Biochemist: The target is the head-tail adaptor protein from Brevundimonas: MTMADREARMLDAIYRVYGLQALWTPAAAGPVTTPVVRYQTQDDVAGLGQSEILMRSEVLFWRASDEQRPTDPGQGDLVEVTRPSGALFSYRVLSDPRLEPEGLEWRCVVQLLTV

The starting design is a minibinder of 94 residues: SRRERFVRQASDLLNFLIAQLPIDSDAASNQVDSEELAEMLEDIIQQLKASASSSSADFERALYLFRRAIRALDSDDPRVKALRRLARELPRAA

How does it sit on the target?

Structural biologist: Every structure and outcome here is computed, and none is measured in an experiment. The binder lays helices 2 and 3 against a helical stretch of the target. Binder Met40 and Ala69 meet target Met10, while binder Leu37 covers target Ala13 and Val17. Binder Arg68 forms salt bridges with target Glu7 and Glu102. The end of helix 3 and the following loop make hydrogen bonds to Gln40 and Thr41 in a target strand.

Biochemist: Taking that as the parent, what happens with p.Asp33Tyr, p.Tyr64Lys, p.Ala72Val and p.Leu73Asn together?

Structural biologist: The design comes out behind in the prediction. In the parent, binder Asp33 lies against target Arg16, and binder Tyr64 hydrogen-bonds to target Glu7. Binder Ala72 and Leu73 touch target Ile14 and Tyr18, respectively. The edited binder cannot be placed reliably, and no single edit can be blamed.

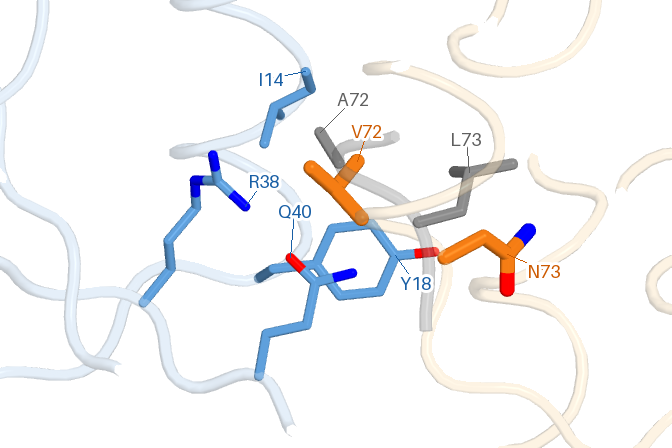
The edits p.Ala72Val and p.Leu73Asn, with old side chains in gray, new ones in orange, and target Ile14, Tyr18, Arg38 and Gln40 in blue. Throughout, dashed lines are the polar contacts of just the one model drawn; the text follows the consensus of the predictions, so the two can differ.

Biochemist: What about p.Arg79Leu, in helix 4?

Structural biologist: That is a predicted gain, and this design becomes the parent. Neither side chain keeps a steady contact with the target, and binder Leu65 loses its packing against target Glu7, so the contacts don't explain the gain.

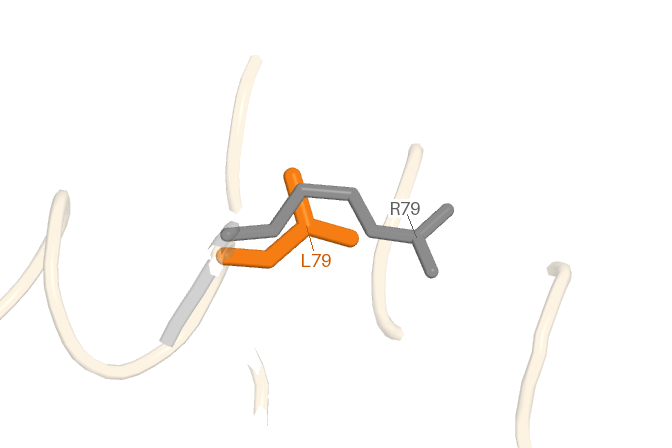
The edit p.Arg79Leu, with no target residue near enough to draw.

Biochemist: And p.Met40Leu, in helix 2?

Structural biologist: Computed binding goes down, so methionine stays. It nestles against target Arg9 and Met10, whereas leucine only grazes those two and Ala13. Both side chains are hydrophobic, which suggests that the site needs methionine's reach and flexibility.

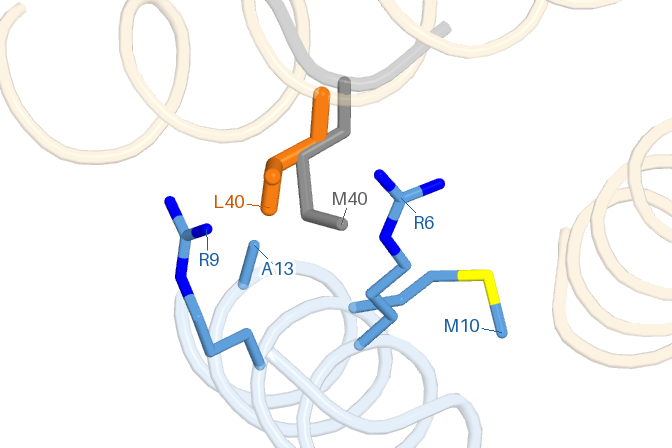
The edit p.Met40Leu beside target Arg6, Arg9, Met10 and Ala13.

Biochemist: How does p.Asn30Ser fare, in the same helix?

Structural biologist: It is predicted to bind worse and is dropped. Neither asparagine nor serine engages the target consistently, leaving the cause unclear.

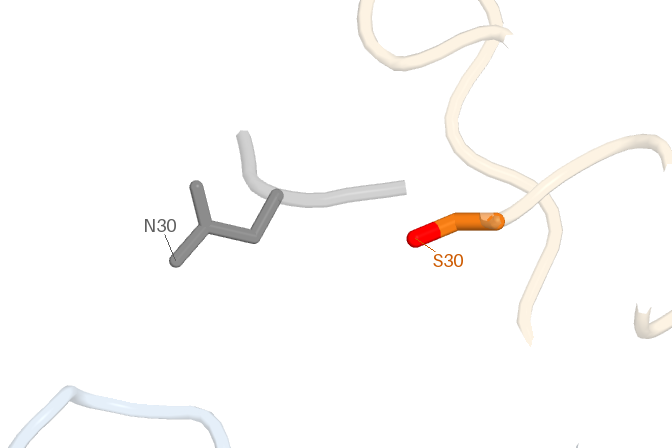
The edit p.Asn30Ser, with the old binder laid onto the new pose and no target residue close enough to show.

Biochemist: What does p.Ala72Arg do at the end of helix 3?

Structural biologist: It comes out ahead in the prediction and is carried forward. Alanine touches target Ile14 and makes backbone hydrogen bonds with target Arg38 and Gln40. Arginine keeps the Ile14 contact and the Arg38 bond, extends its packing to target Glu7, Leu11 and Arg38, and forms salt bridges with target Glu7 and Glu105.

Its long hydrocarbon stem and charged tip seem to suit a hydrophobic patch bordered by acids. That apparently outweighs the nearby positive charge of target Arg38, the lost Gln40 bond, and a lost hydrogen bond from binder Gln47 to target Arg6.

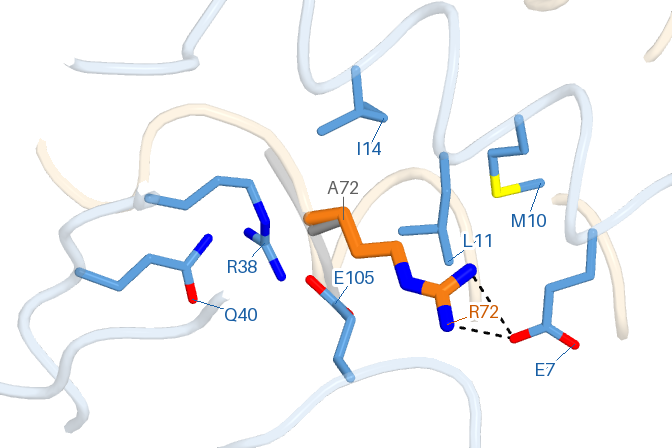
The edit p.Ala72Arg among target Glu7, Leu11, Ile14, Arg38 and Glu105.

Biochemist: What follows from p.Ser34Tyr, in helix 2?

Structural biologist: A large predicted loss, so the parent stands. Serine only brushes target Val17, and the tyrosine design has no dependable placement. There may be too little room for an aromatic ring.

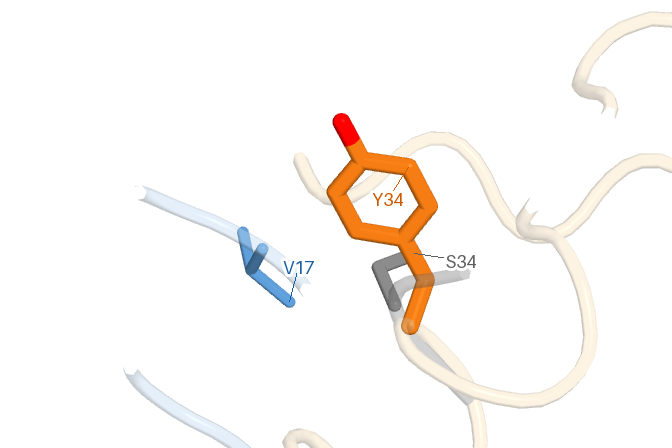
The edit p.Ser34Tyr next to target Val17.

Biochemist: And p.Ser75Glu, in the loop after helix 3?

Structural biologist: Computed binding goes down sharply, and serine is retained. It rests against target Gln40 and hydrogen-bonds to target Thr41, including its backbone. With glutamate, the binder's position is uncertain. Perhaps this loop accommodates another acid poorly between its own Asp74 and Asp76.

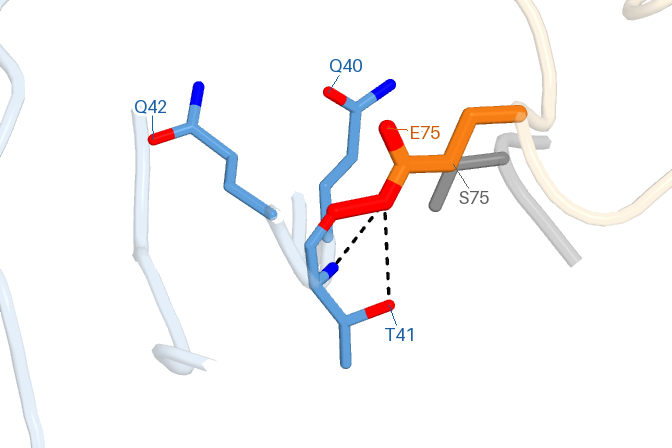
The edit p.Ser75Glu near target Gln40, Thr41 and Gln42.

Biochemist: How about p.Ala69Ser, in helix 3?

Structural biologist: It comes out far behind in the prediction and is set aside. Alanine's methyl group sits against target Met10. The serine design yields no trustworthy arrangement, but a hydroxyl would plausibly be costly to bury against that nonpolar side chain.

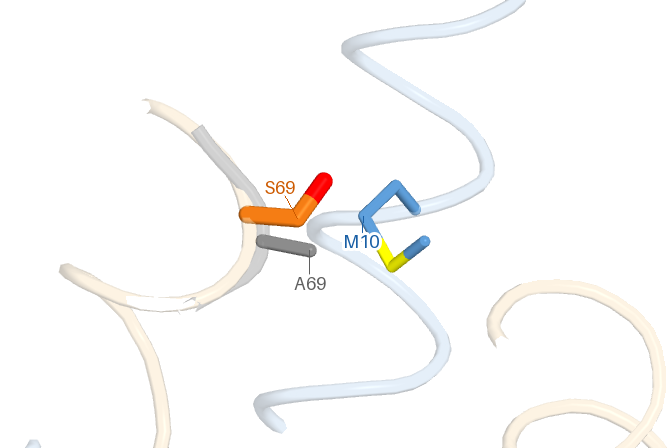
The edit p.Ala69Ser beside target Met10.

Biochemist: What happens with p.Leu21Ile, in an earlier loop?

Structural biologist: It is predicted to bind much worse, so leucine stays. Leucine makes only glancing contact with target Tyr18, and the isoleucine design cannot be positioned with confidence. So light a contact doesn't account for so large an effect.

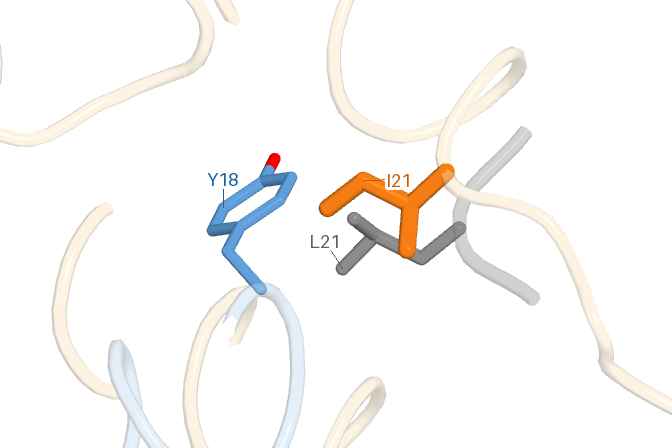
The edit p.Leu21Ile near target Tyr18.

Biochemist: What about combining p.Ala62Gln, p.Arg71Gln, p.Leu73Met and p.Asp74Pro, across helix 3 and the following loop?

Structural biologist: That gives a large predicted gain and a new parent. Binder Gln62 hydrogen-bonds to target Arg6, where alanine has no lasting contact. Binder Gln71 keeps the backbone hydrogen bond to target Gln40 but gives up arginine's salt bridge with target Glu100. Binder Met73 and Pro74 lie against target Tyr18, as their predecessors do, and Met73 preserves the backbone bond to Gln40.

Elsewhere, binder Glu36 switches its salt bridge from target Arg16 to Arg9, and binder Leu37 trades target Ile14 for Tyr18. Binder Ile44 gains contact with target Met10, while binder Tyr64 leaves target Met3. The new hydrogen bond may help, as may a loop stiffened by proline, but the credit cannot be divided among the edits.

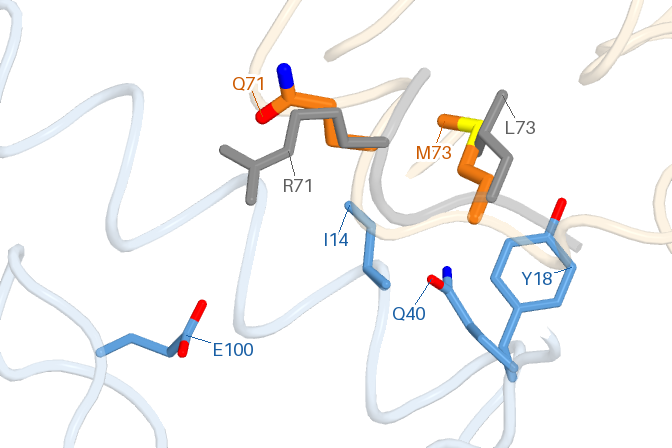
The edits p.Leu73Met and p.Arg71Gln with target Ile14, Tyr18, Gln40 and Glu100.

Biochemist: And combining p.Glu36Leu, p.Ile44Pro, p.Gln62Ile and p.Arg72Ile, across helices 2 and 3?

Structural biologist: That gives a large predicted loss, and none is kept. The parent's Glu36, Gln62 and Arg72 make salt bridges or hydrogen bonds that hydrocarbon side chains cannot supply. Its Ile44 touches target Met10 from helix 2, which proline could distort. Any of these might matter, but the edits come together and the modelled complex is unreliable.

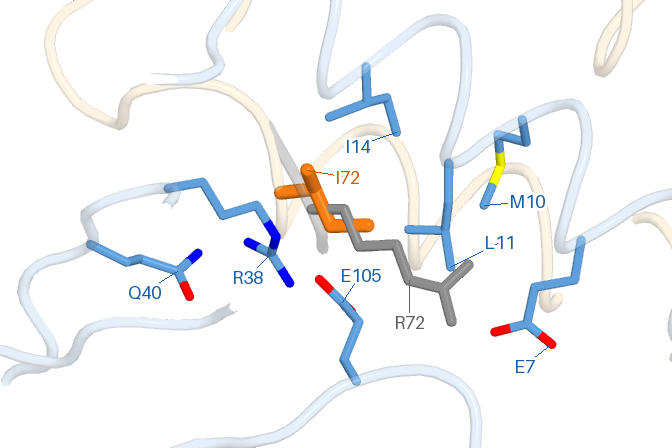
The edit p.Arg72Ile among target Glu7, Leu11, Ile14, Arg38 and Glu105.

Biochemist: What does p.Ser75Glu do in the current parent?

Structural biologist: Computed binding is about unchanged, and the parent stays. Glutamate reproduces serine's hydrogen bonds to target Thr41. The earlier loss therefore seems to depend on the surrounding sequence. Replacing binder Asp74 with proline may ease the crowding of negative charges, although three other edits also separate the two parents.

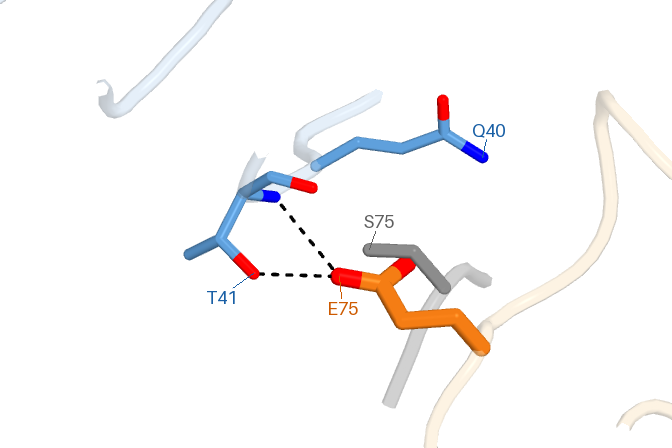
The edit p.Ser75Glu beside target Gln40 and Thr41.

Biochemist: How does p.Gln47Asp fare, in helix 2?

Structural biologist: It comes out about level in the prediction and isn't adopted. Glutamine only skims target Arg6, whereas aspartate forms a salt bridge with it, and binder Tyr64 gains a hydrogen bond to target Glu7. However, binder Asp43 loses its own bridge to Arg6, and binder Leu37 and Ile44 lose contact with target Tyr18 and Met10, respectively. The changes may simply cancel.

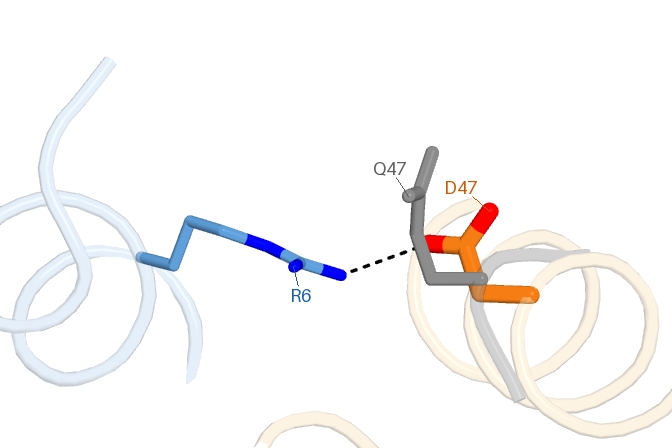
The edit p.Gln47Asp next to target Arg6.

Biochemist: And p.Leu65Pro, in helix 3?

Structural biologist: The design is predicted to bind worse, so leucine remains. It fits against target Met3, Arg6 and Glu7, while proline holds no steady contact. Binder Ile44 also loses target Met10, and binder Gln62 loses its bond to target Arg6. Proline lacks the backbone hydrogen that a helix uses for bonding, so it may disturb the surrounding structure too.

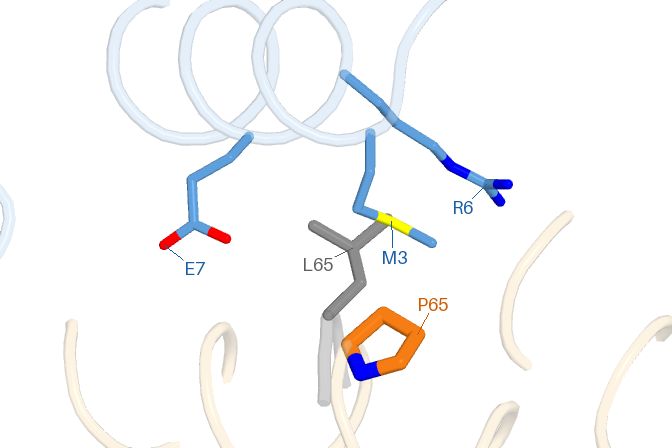
The edit p.Leu65Pro with target Met3, Arg6 and Glu7.

Biochemist: What about p.Asp43Ser, in helix 2?

Structural biologist: There is no clear predicted gain or loss, and the parent is kept. Serine gives up the salt bridge to target Arg6, and binder Leu37 loses target Tyr18, while binder Tyr64 gains a hydrogen bond to target Glu7. That bridge appears dispensable here.

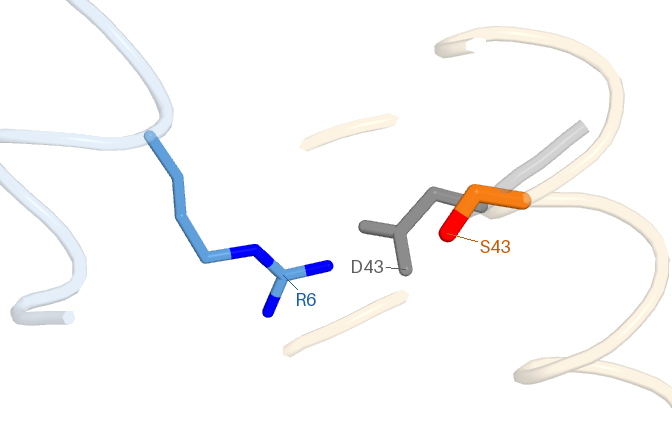
The edit p.Asp43Ser near target Arg6.

Biochemist: What happens with p.Asp33Glu, p.Leu65Glu, p.Arg68Lys and p.Arg72Gln?

Structural biologist: Computed binding goes down steeply, and the edits are discarded. In the parent, binder Asp33 lightly touches target Arg16 and Val17, while binder Leu65, Arg68 and Arg72 all meet target Glu7. Putting an acid at binder position 65 and removing the positive charge at 72 could be unfavorable there, and lysine may not reproduce arginine's bridges at 68. With no reliable placement and four simultaneous edits, that remains conjecture.

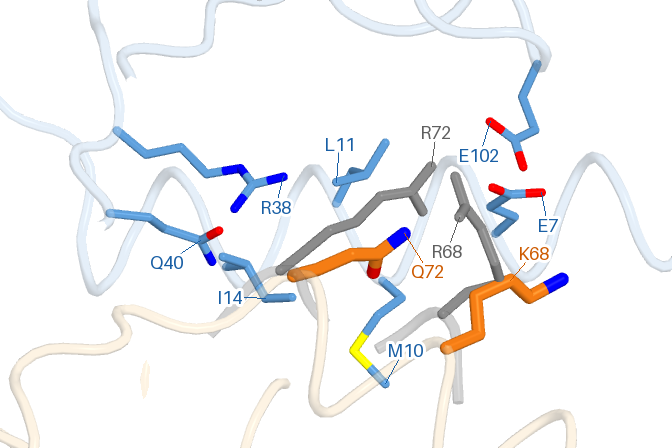
The edits p.Arg72Gln and p.Arg68Lys among target Glu7, Leu11, Ile14, Arg38 and Glu102.

Biochemist: Which design is best overall?

Structural biologist: The one carrying p.Ala62Gln, p.Arg71Gln, p.Ala72Arg, p.Leu73Met, p.Asp74Pro and p.Arg79Leu. It is predicted to bind far better than the start, with a confidently modelled interface. Its sequence is: SRRERFVRQASDLLNFLIAQLPIDSDAASNQVDSEELAEMLEDIIQQLKASASSSSADFERQLYLFRRAIQRMPSDDPLVKALRRLARELPRAA

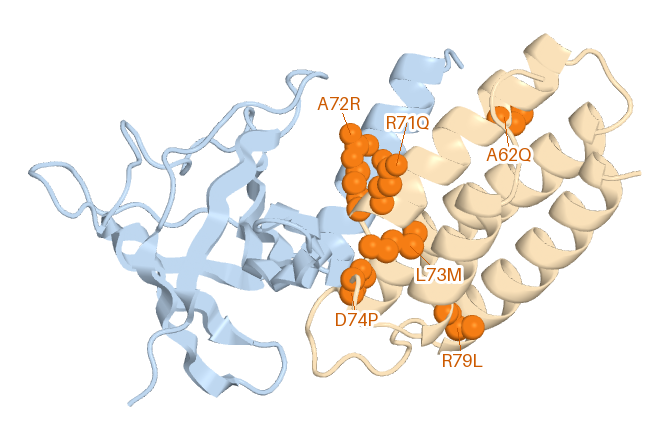
The whole final complex, with the target in pale blue, the binder in pale orange, and side chains that differ from the start as orange spheres.

Biochemist: So what does this target want from a binder?

Structural biologist: The predictions favor closely fitting nonpolar side chains along the target helix: methionine at binder position 40 and alanine at 69 against target Met10, and leucine at 65 by target Met3. They favor arginine at binder position 72, crossing target Leu11 and Ile14 to reach Glu7 and Glu105. The best design also has binder Arg68 pairing with target acids, binder Gln62 bonding to target Arg6, and binder Met73 and Pro74 covering target Tyr18, though their separate contributions are unknown.

Binder positions 43 and 47 look more tolerant, while glutamate at 75 depends on its setting. The predictions argue against proline at 65, a hydroxyl at 69 and a bulky ring at 34, and against assuming that a conservative edit is harmless at 21, 30 or 40.